The starting design is a 124-residue nanobody (VHH) that sits with all three CDR loops against a bacterial GP-PDE domain-containing protein.

Starting design: EVQLVESGGGLVQPGGSLRLSCAASGFSLSSPFIIGWVRRAPGKGEELVARILVAAGYTSYADSVKGRFTISADISKNTAYLQMNSLRVEDTAVYYCARFRPGFFLFDAYVDYWGQGTLVTVSS

Target: MLPSGRFPVMVVAHRGFSGSAPENTMIAFKKGMEAGSDMIELDVRLSKDGEVAVIHDESLERTTSGKGRVIDLTLDELKKLDAGSKFHSSFSGERIPALREVLQLTYGQILVNIELKKGDYGRWTIFDLADRALREVEKVGMVDRVLFSSFDPSVLERLVKVNARIPVAYLYNKPWNFPREVTEGRPFLTLNCRKTVLTRENISRAHQEGIRIGVYTLNTEEEMERFIDLKVDAIITDYPDRLIKILKKKY

The two are predicted to dock like this:
Amino acid sequence: MLPSGRFPVMVVAHRGFSGSAPENTMIAFKKGMEAGSDMIELDVRLSKDGEVAVIHDESLERTTSGKGRVIDLTLDELKKLDAGSKFHSSFSGERIPALREVLQLTYGQILVNIELKKGDYGRWTIFDLADRALREVEKVGMVDRVLFSSFDPSVLERLVKVNARIPVAYLYNKPWNFPREVTEGRPFLTLNCRKTVLTRENISRAHQEGIRIGVYTLNTEEEMERFIDLKVDAIITDYPDRLIKILKKKY
Amino acid sequence: EVQLVESGGGLVQPGGSLRLSCAASGFSLSSPFIIGWVRRAPGKGEELVARILVAAGYTSYADSVKGRFTISADISKNTAYLQMNSLRVEDTAVYYCARFRPGFFLFDAYVDYWGQGTLVTVSS
């Protein structure tokens, strides 16, 4: 039976409503929900003290008032930084969230895609990141509302082995023709692919094998309409409002 | 062409056992599709009884059947099984094998192919 009241394409707000608000901040997530997104997507890394912070880059300079690496600051130090002003001065005072804060905000409201970033975690590993992120999800009671994504297939395999109910999405950006070239026998139900590597043919082949396809990152109406026609299962976008407008007109 | 063919239904006394089989063709049970059993009893809607995702080693059961029913699969025969033990009168239903196309979350999974159903009657 088809999902009731939903579009055939899931609307995923990339780092929140990052086209209108500073990426990976509480306000971007709030705006993503207000826009009517099905899911928000966010990026996580570890702080110096092993807490789970919501931020995309290994370094602090692009999106915050800080300098240096996320792994070199404790969560308390990270939360003192301004994470909004570099987007626009009207967002001065936005902070780097802890994952726990975003999970509390979104509980009962929206689905969450948590991207486990590859990178240098010092004394920690991406497996430590996954374990700690999952612990936060469990504490809030959101295991059935969270999807984990990563470019690192080994961390996703570990999560599935720990709990087969945990949905994972394998992020992939290389050309492929057949799903087995990507999955290599791993039990991944979802591939989130860069727009440049998807074709009608490989999307159809994935569907024949029970695999969902998400596409990232689509920000223009032209791209959105093209990939809706190609029958992708999810669109990851900085502009969920644009995508929702298109989908409401079509459906 | 995807097909699901059930067998193994019948009449059994309370406390008895039956094993249902679902022979799949047109796809491999090793693929990331979910196979499950849905039952329809008279006067009741559909109840999801059990599901298996062989690729991930995942199984799940309705609370009403936990500890009594076991879902399994034999990949070499491309066949799923439902072992039903300690049967009760309320287990009387038509049992359908179903293939679920998974959504992004297991709760989003919806049936895309049904078997024909096999009747299980539990009565003295």
């Amino acid at each position: 039976m088809l999902p009731s009241g939903r579009f055939p394409v899931m609307v995923v707000a990339h780092r929140g409503f990052s086209g209108s608000a500073p990426e990976n901040t509480m306000i971007a997530f709030k705006k993503g929900m207000e826009a009517g997104s099905d899911m928000i997507e966010l990026d996580v890394r570890l702080s110096k003290d092993g807490e789970v912070a919501v931020i995309h880059d290994e370094s602090l300079e692009r999106t915050t008032s800080g300098k240096g690496r996320v792994i070199d600051l404790t969560l308390d130090e990270l939360k003192k930084l301004d994470a909004g002003s570099k987007f626009h001065s009207s967002f001065s005072g936005e902070r780097i969230p802890a994952l726990r804060e975003v999970l509390q905000l979104t509980y009962g409201q929206i689905l969450v895609n948590i991207e486990l970033k590859k990178g240098d975690y010092g004394r920690w590993t991406i497996f430590d990141l996954a374990d700690r992120a999952l612990r936060e999800v469990e504490k809030v009671g959101m295991v059935d509302r969270v999807l984990f994504s990563s470019f690192d297939p080994s961390v996703l395999e570990r999560l599935v082995k720990v709990n087969a109910r945990i949905p994972v999405a394998y992020l992939y950006n290389k050309p492929w023709n057949f799903p087995r070239e990507v999955t290599e026998g791993r039990p991944f139900l979802t591939l989130n692919c860069r727009k440049t590597v998807l074709t009608r043919e490989n999307i159809s082949r994935a569907h024949q094998e029970g695999i969902r396809i998400g596409v990232y990152t689509l920000n223009t109406e032209e791209e959105m309409e093209r990939f809706i026609d190609l029958k992708v299962d999810a669109i990851i976008t900085d502009y969920p409002d644009r995508l929702i407008k298109i989908l409401k007109k079509k459906y | 062409e995807v097909q699901l063919v059930e067998s193994g239904g019948g009449l059994v006394q309370p406390g008895g056992s039956l094993r249902l089989s679902c022979a799949a063709s047109g796809f491999s049970l090793s693929s990331p599709f979910i196979i499950g059993w849905v039952r329809r009893a008279p006067g009741k809607g559909e109840e999801l009884v059990a599901r298996i995702l062989v690729a991930a080693g995942y199984t799940s059961y309705a609370d009403s059947v936990k500890g009594r029913f076991t879902i399994s699969a034999d990949i070499s025969k491309n066949t799923a099984y439902l072992q039903m033990n300690s049967l009760r009168v309320e287990d009387t239903a038509v049992y359908y094998c179903a293939r679920f196309r998974p959504g992004f979350f297991l709760f989003d999974a919806y049936v895309d192919y049904w078997g024909q159903g096999t009747l299980v009657t539990v009565s003295s």

Residues are numbered sequentially along each chain, not by an antibody scheme. In CDR1, P32 and F33 lie by target E209 and G210, where a helix gives way to a loop. CDR2 rests on target loop residues A164, R165, P187 and L189, while CDR3 sets F104 and F105 against a largely nonpolar patch of strands and loops. Every structure and outcome here is a computer prediction, with nothing measured in a lab.

What does the swap F33I in CDR1 do to the starting design?

Result: The mutant is predicted to bind worse. F33 lies against target Q208, E209 and G210, whereas isoleucine leaves the nanobody without a reliable placement. A flat ring may cover this helix end better than a branched side chain can.

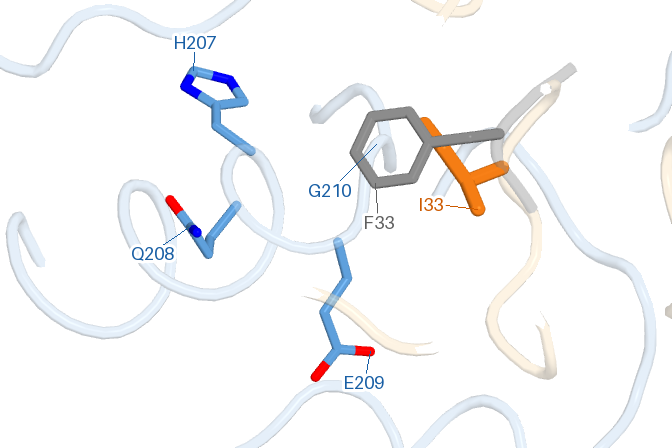
F33I near target H207 to G210, with the old side chain gray, the new one orange and target residues blue. In every panel, a dashed line is a polar contact in that particular model; the text goes by what most predictions agree on, which may be fewer bonds.

How does F33T fare at the same position?

Result: The predicted effect is negative. Small, polar threonine probably cannot replace the ring's contact with target Q208 to G210, though the modelled complex is too uncertain to show this.

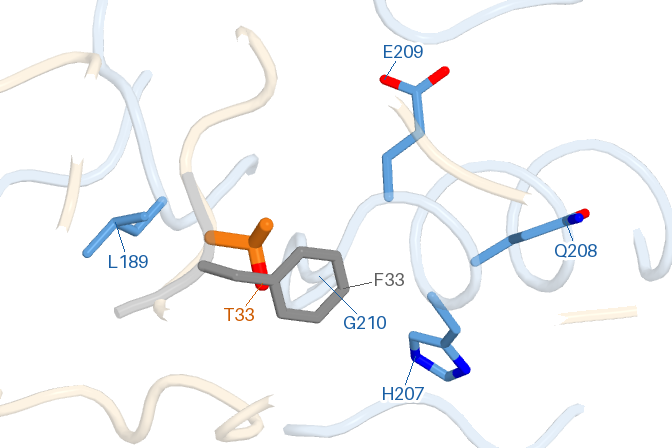
F33T beside target L189 and H207 to G210.

What happens with F105N in CDR3?

Result: Binding is predicted to be worse. F105 nestles among target M39, L111, R145, V146, L147 and P167. No dependable pose emerges with asparagine, whose short, polar side chain is likely a poor match for these mostly hydrophobic neighbours.

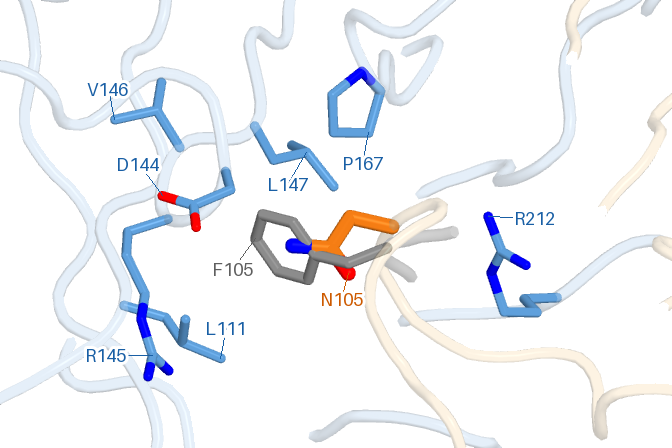
F105N among target L111, R145, V146, L147 and P167.

What is the effect of G103Y, also in CDR3?

Result: This mutant is predicted to bind worse. G103 only grazes target R212, and the tyrosine version cannot be placed with confidence. The loop may need glycine's small size or backbone freedom.

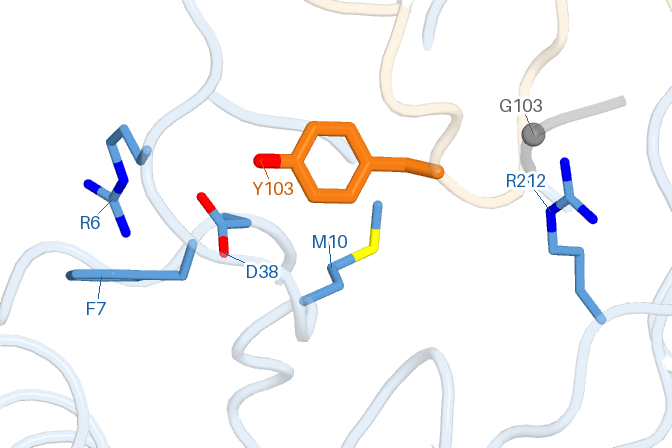
G103Y with target R6, F7, M10, D38 and R212.

How does F33Q in CDR1 compare with the starting design?

Result: Its predicted effect is negative. Glutamine could in principle hydrogen-bond with target Q208 or E209, but no clear arrangement emerges, suggesting that the ring's broad surface matters more.

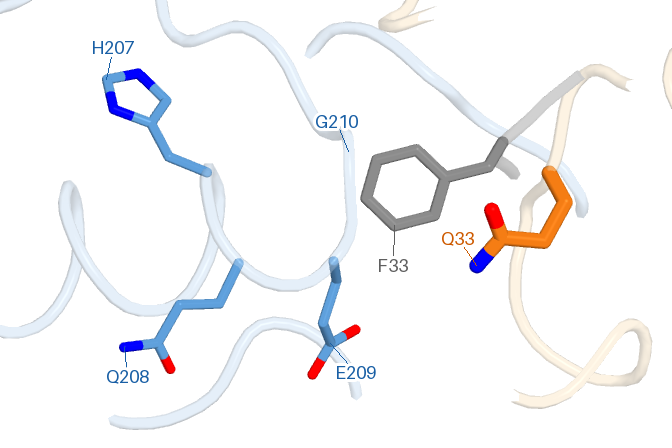
F33Q next to target H207 to G210.

What comes of pairing F104Y and V111F in CDR3?

Result: The pair is predicted to bind worse, with an uncertain pose. F104 contacts target M10, L147, T190, R212, D233 and A234, where an added hydroxyl may be hard to bury. Binder V111 has no steady target contact, but enlarging it could disturb the loop, so either swap may be responsible.

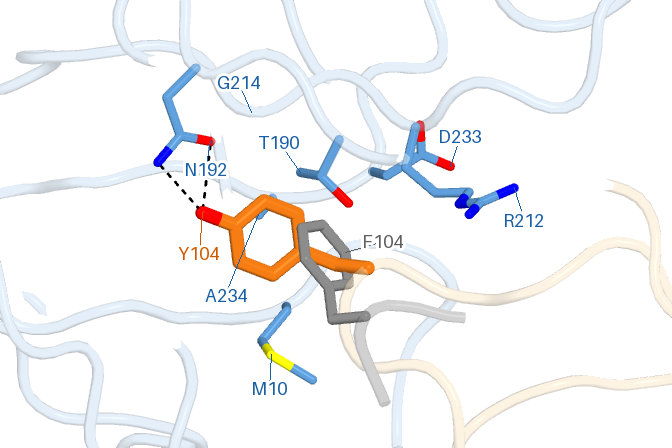
F104Y among target M10, T190, R212, D233 and A234.

What does G103Q do in CDR3?

Result: Predicted binding is worse. Glycine's light touch on target R212 gives way to an unresolved interface. As with tyrosine, adding a side chain may crowd or strain the loop.

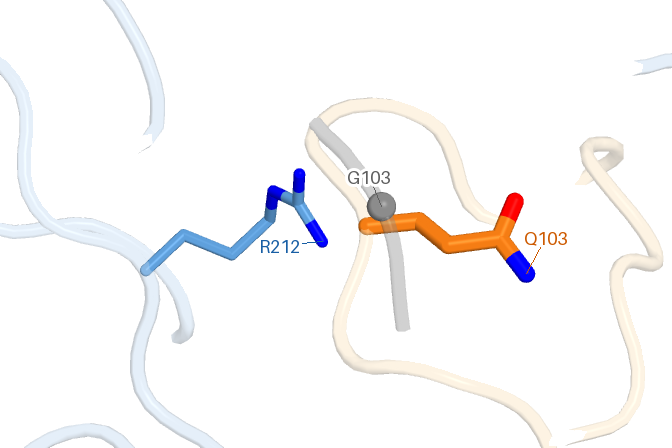
G103Q beside target R212.

How does P32G in CDR1 affect the design?

Result: The mutant is predicted to bind far better and becomes the running best. Proline rests against target L189, E209, G210 and I211, while glycine makes a backbone-to-backbone hydrogen bond with E209. Glycine has flexibility and a backbone NH that proline lacks, either of which may permit this bond. Elsewhere, binder F105 gains target D144, while binder A55 and Y58 lose their packing against target P187 and A164, respectively.

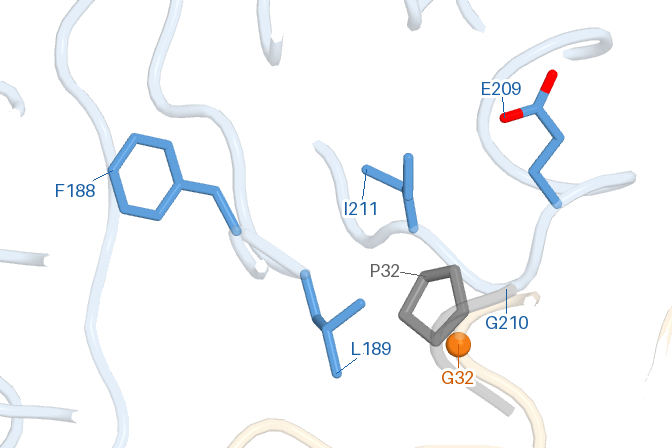
P32G near target L189, E209, G210 and I211.

With G32 carried forward, what does F33L do?

Result: The predicted effect is strongly negative. Leucine is hydrophobic, yet the ring's fit against target Q208 to G210 is replaced by no convincing pose. Across all the swaps at this position, aromatic shape seems to be the missing feature.

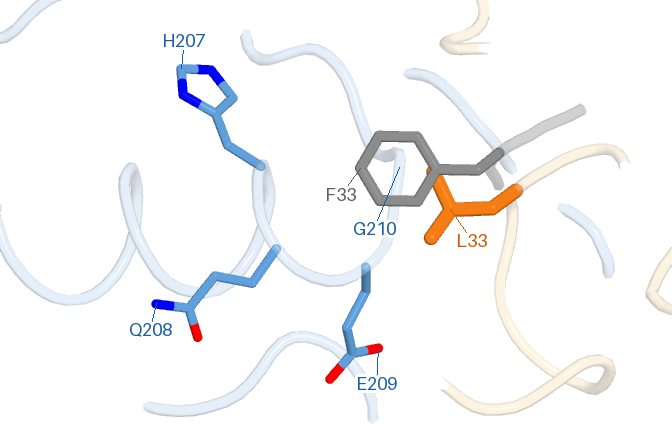
F33L beside target H207 to G210.

What if F33L is combined with F104N in CDR3?

Result: This mutant is predicted to bind far worse and has no trustworthy placement. It removes one ring from the target's helix end and another from the patch around M10 and L147. F33L alone already causes a large drop, so the cost of F104N is unknown.

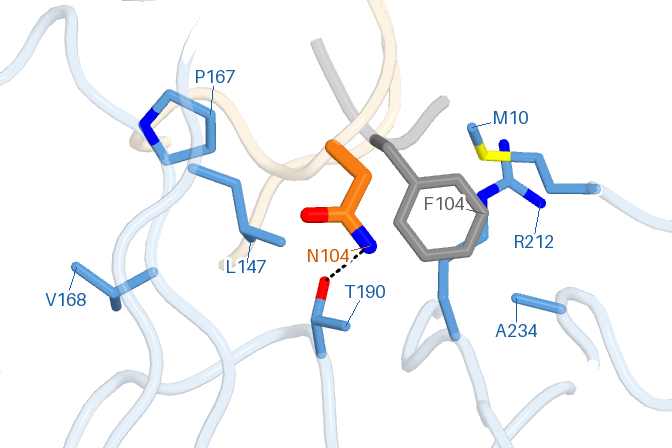
F104N among target M10, L147, T190, R212 and A234.

What follows from A56I in CDR2?

Result: Binding is predicted to be better, and the swap joins the running best. Alanine only brushes target A164, whereas isoleucine reaches V160, P187 and L189. The larger side chain probably fills nonpolar space that alanine leaves empty.

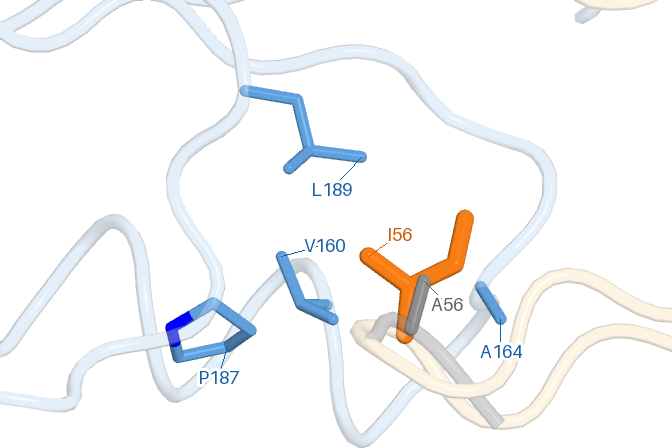
A56I with target V160, A164, P187 and L189.

How do V54P and Y58D fare together in CDR2?

Result: Their predicted effect is negative. D58 keeps tyrosine's contact with target R165 and adds a salt bridge to it, and binder R101 gains a hydrogen bond to target H207 and a salt bridge with D233. However, binder I56 loses target L189. Position 54 makes no steady contact before or after, though proline could reshape the loop. The contacts do not settle the cause, but they show that extra salt bridges need not improve a design.

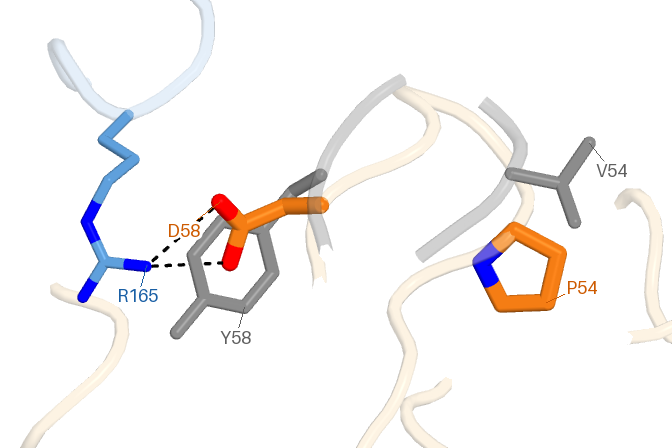
Y58D and V54P with target R165.

What happens when A55L in CDR2 accompanies P102Q in CDR3?

Result: The mutant is predicted to bind better, so both swaps enter the running best. A55 scarcely reaches target P187 and L189, while leucine settles against P187. Binder position 102 trades contact with target G210 for a backbone hydrogen bond to R212, a link also seen in the starting design. Added nonpolar contact and a freer backbone may each help, but neither swap is tested alone.

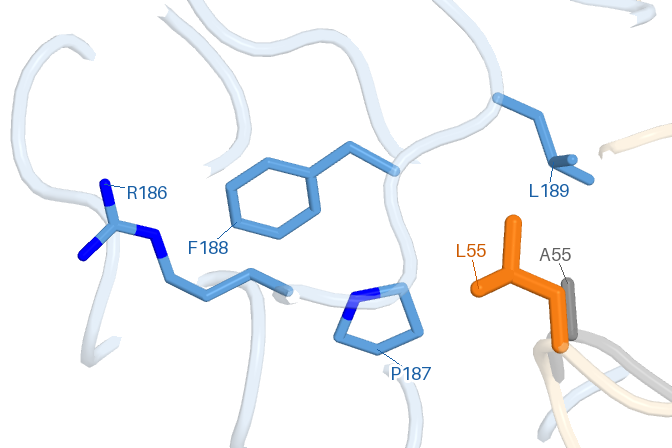
A55L beside target R186 to L189.

What is the effect of L53D in CDR2 with L106Y in CDR3?

Result: Predicted binding is far worse, and the pose becomes uncertain. Binder L53 leans on target L189, and binder L106 on target R165. A charge beside nonpolar L189 is plausibly costly, though the bulkier tyrosine could also be responsible.

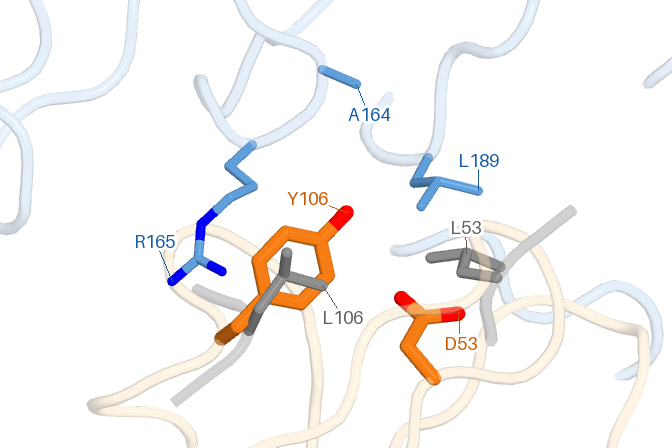
L106Y and L53D near target A164, R165 and L189.

How does Y58F in CDR2 compare with the running best?

Result: Predicted binding is about the same, and Y58 stays. Both rings lie against target R165, so the hydroxyl appears to add little.

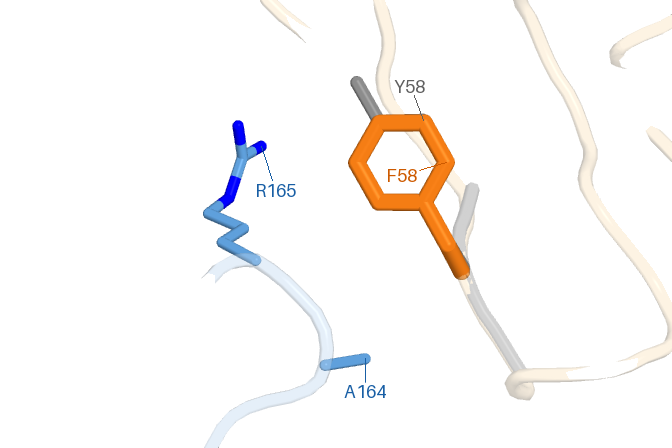
Y58F beside target A164 and R165.

What do G32I in CDR1 and F105H in CDR3 do together?

Result: The predicted effect is strongly negative. I32 touches target P187, L189 and G210 but lacks glycine's hydrogen bond to E209. H105 hydrogen-bonds to the backbone of target D144 and still meets P167, but loses M39, L111, R145 and V146. The nanobody shifts: its F104 picks up target M39 and L111, while CDR2 loses contacts with V160, A164 and L189. Either the missing backbone bond or the more polar ring could drive the decline.

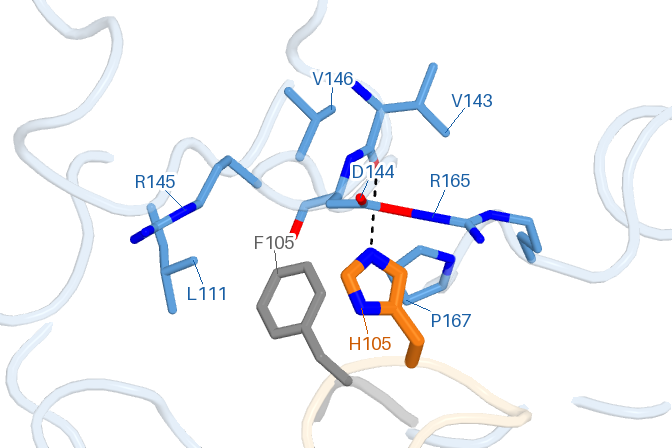
F105H among target L111, D144, R145, V146 and P167.

The overall best design carries P32G, A55L, A56I and P102Q, and is predicted to bind far better than the start, with a confidently modelled interface.

Final design: EVQLVESGGGLVQPGGSLRLSCAASGFSLSSGFIIGWVRRAPGKGEELVARILVLIGYTSYADSVKGRFTISADISKNTAYLQMNSLRVEDTAVYYCARFRQGFFLFDAYVDYWGQGTLVTVSS

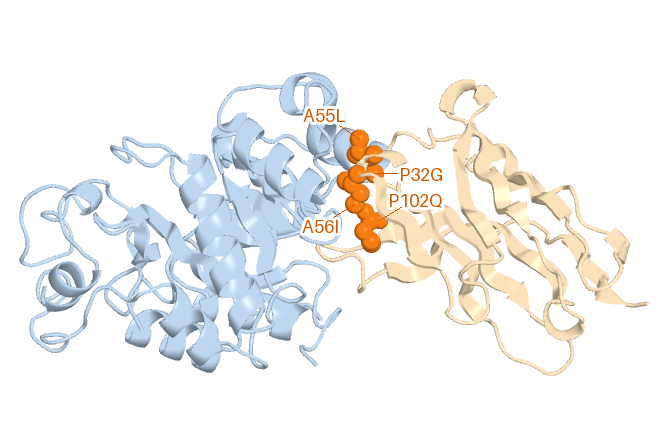
The whole final complex, with the target pale blue, the binder pale orange and side chains that differ from the start as orange spheres.

Against this target, the predictions favor a mostly hydrophobic interface supported by backbone hydrogen bonds. In CDR1, that means glycine at 32, bonding to target E209, and phenylalanine at 33 over the helix end. In CDR2, they favor sizeable aliphatic side chains at 53, 55 and 56 against the target surface around P187 and L189, with the clearest evidence for I56, and accept either tyrosine or phenylalanine at 58 beside target R165. In CDR3, they favor glycine at 103 and phenylalanines at 104 and 105 on the nonpolar patch, along with Q102 and its backbone bond to target R212. The preferences at 53, 55, 102 and 104 rest only on paired swaps.

The predictions argue against removing the ring at 33, adding bulk at 103, putting polar side chains into the hydrophobic contacts, or assuming that a new salt bridge will make a better binder.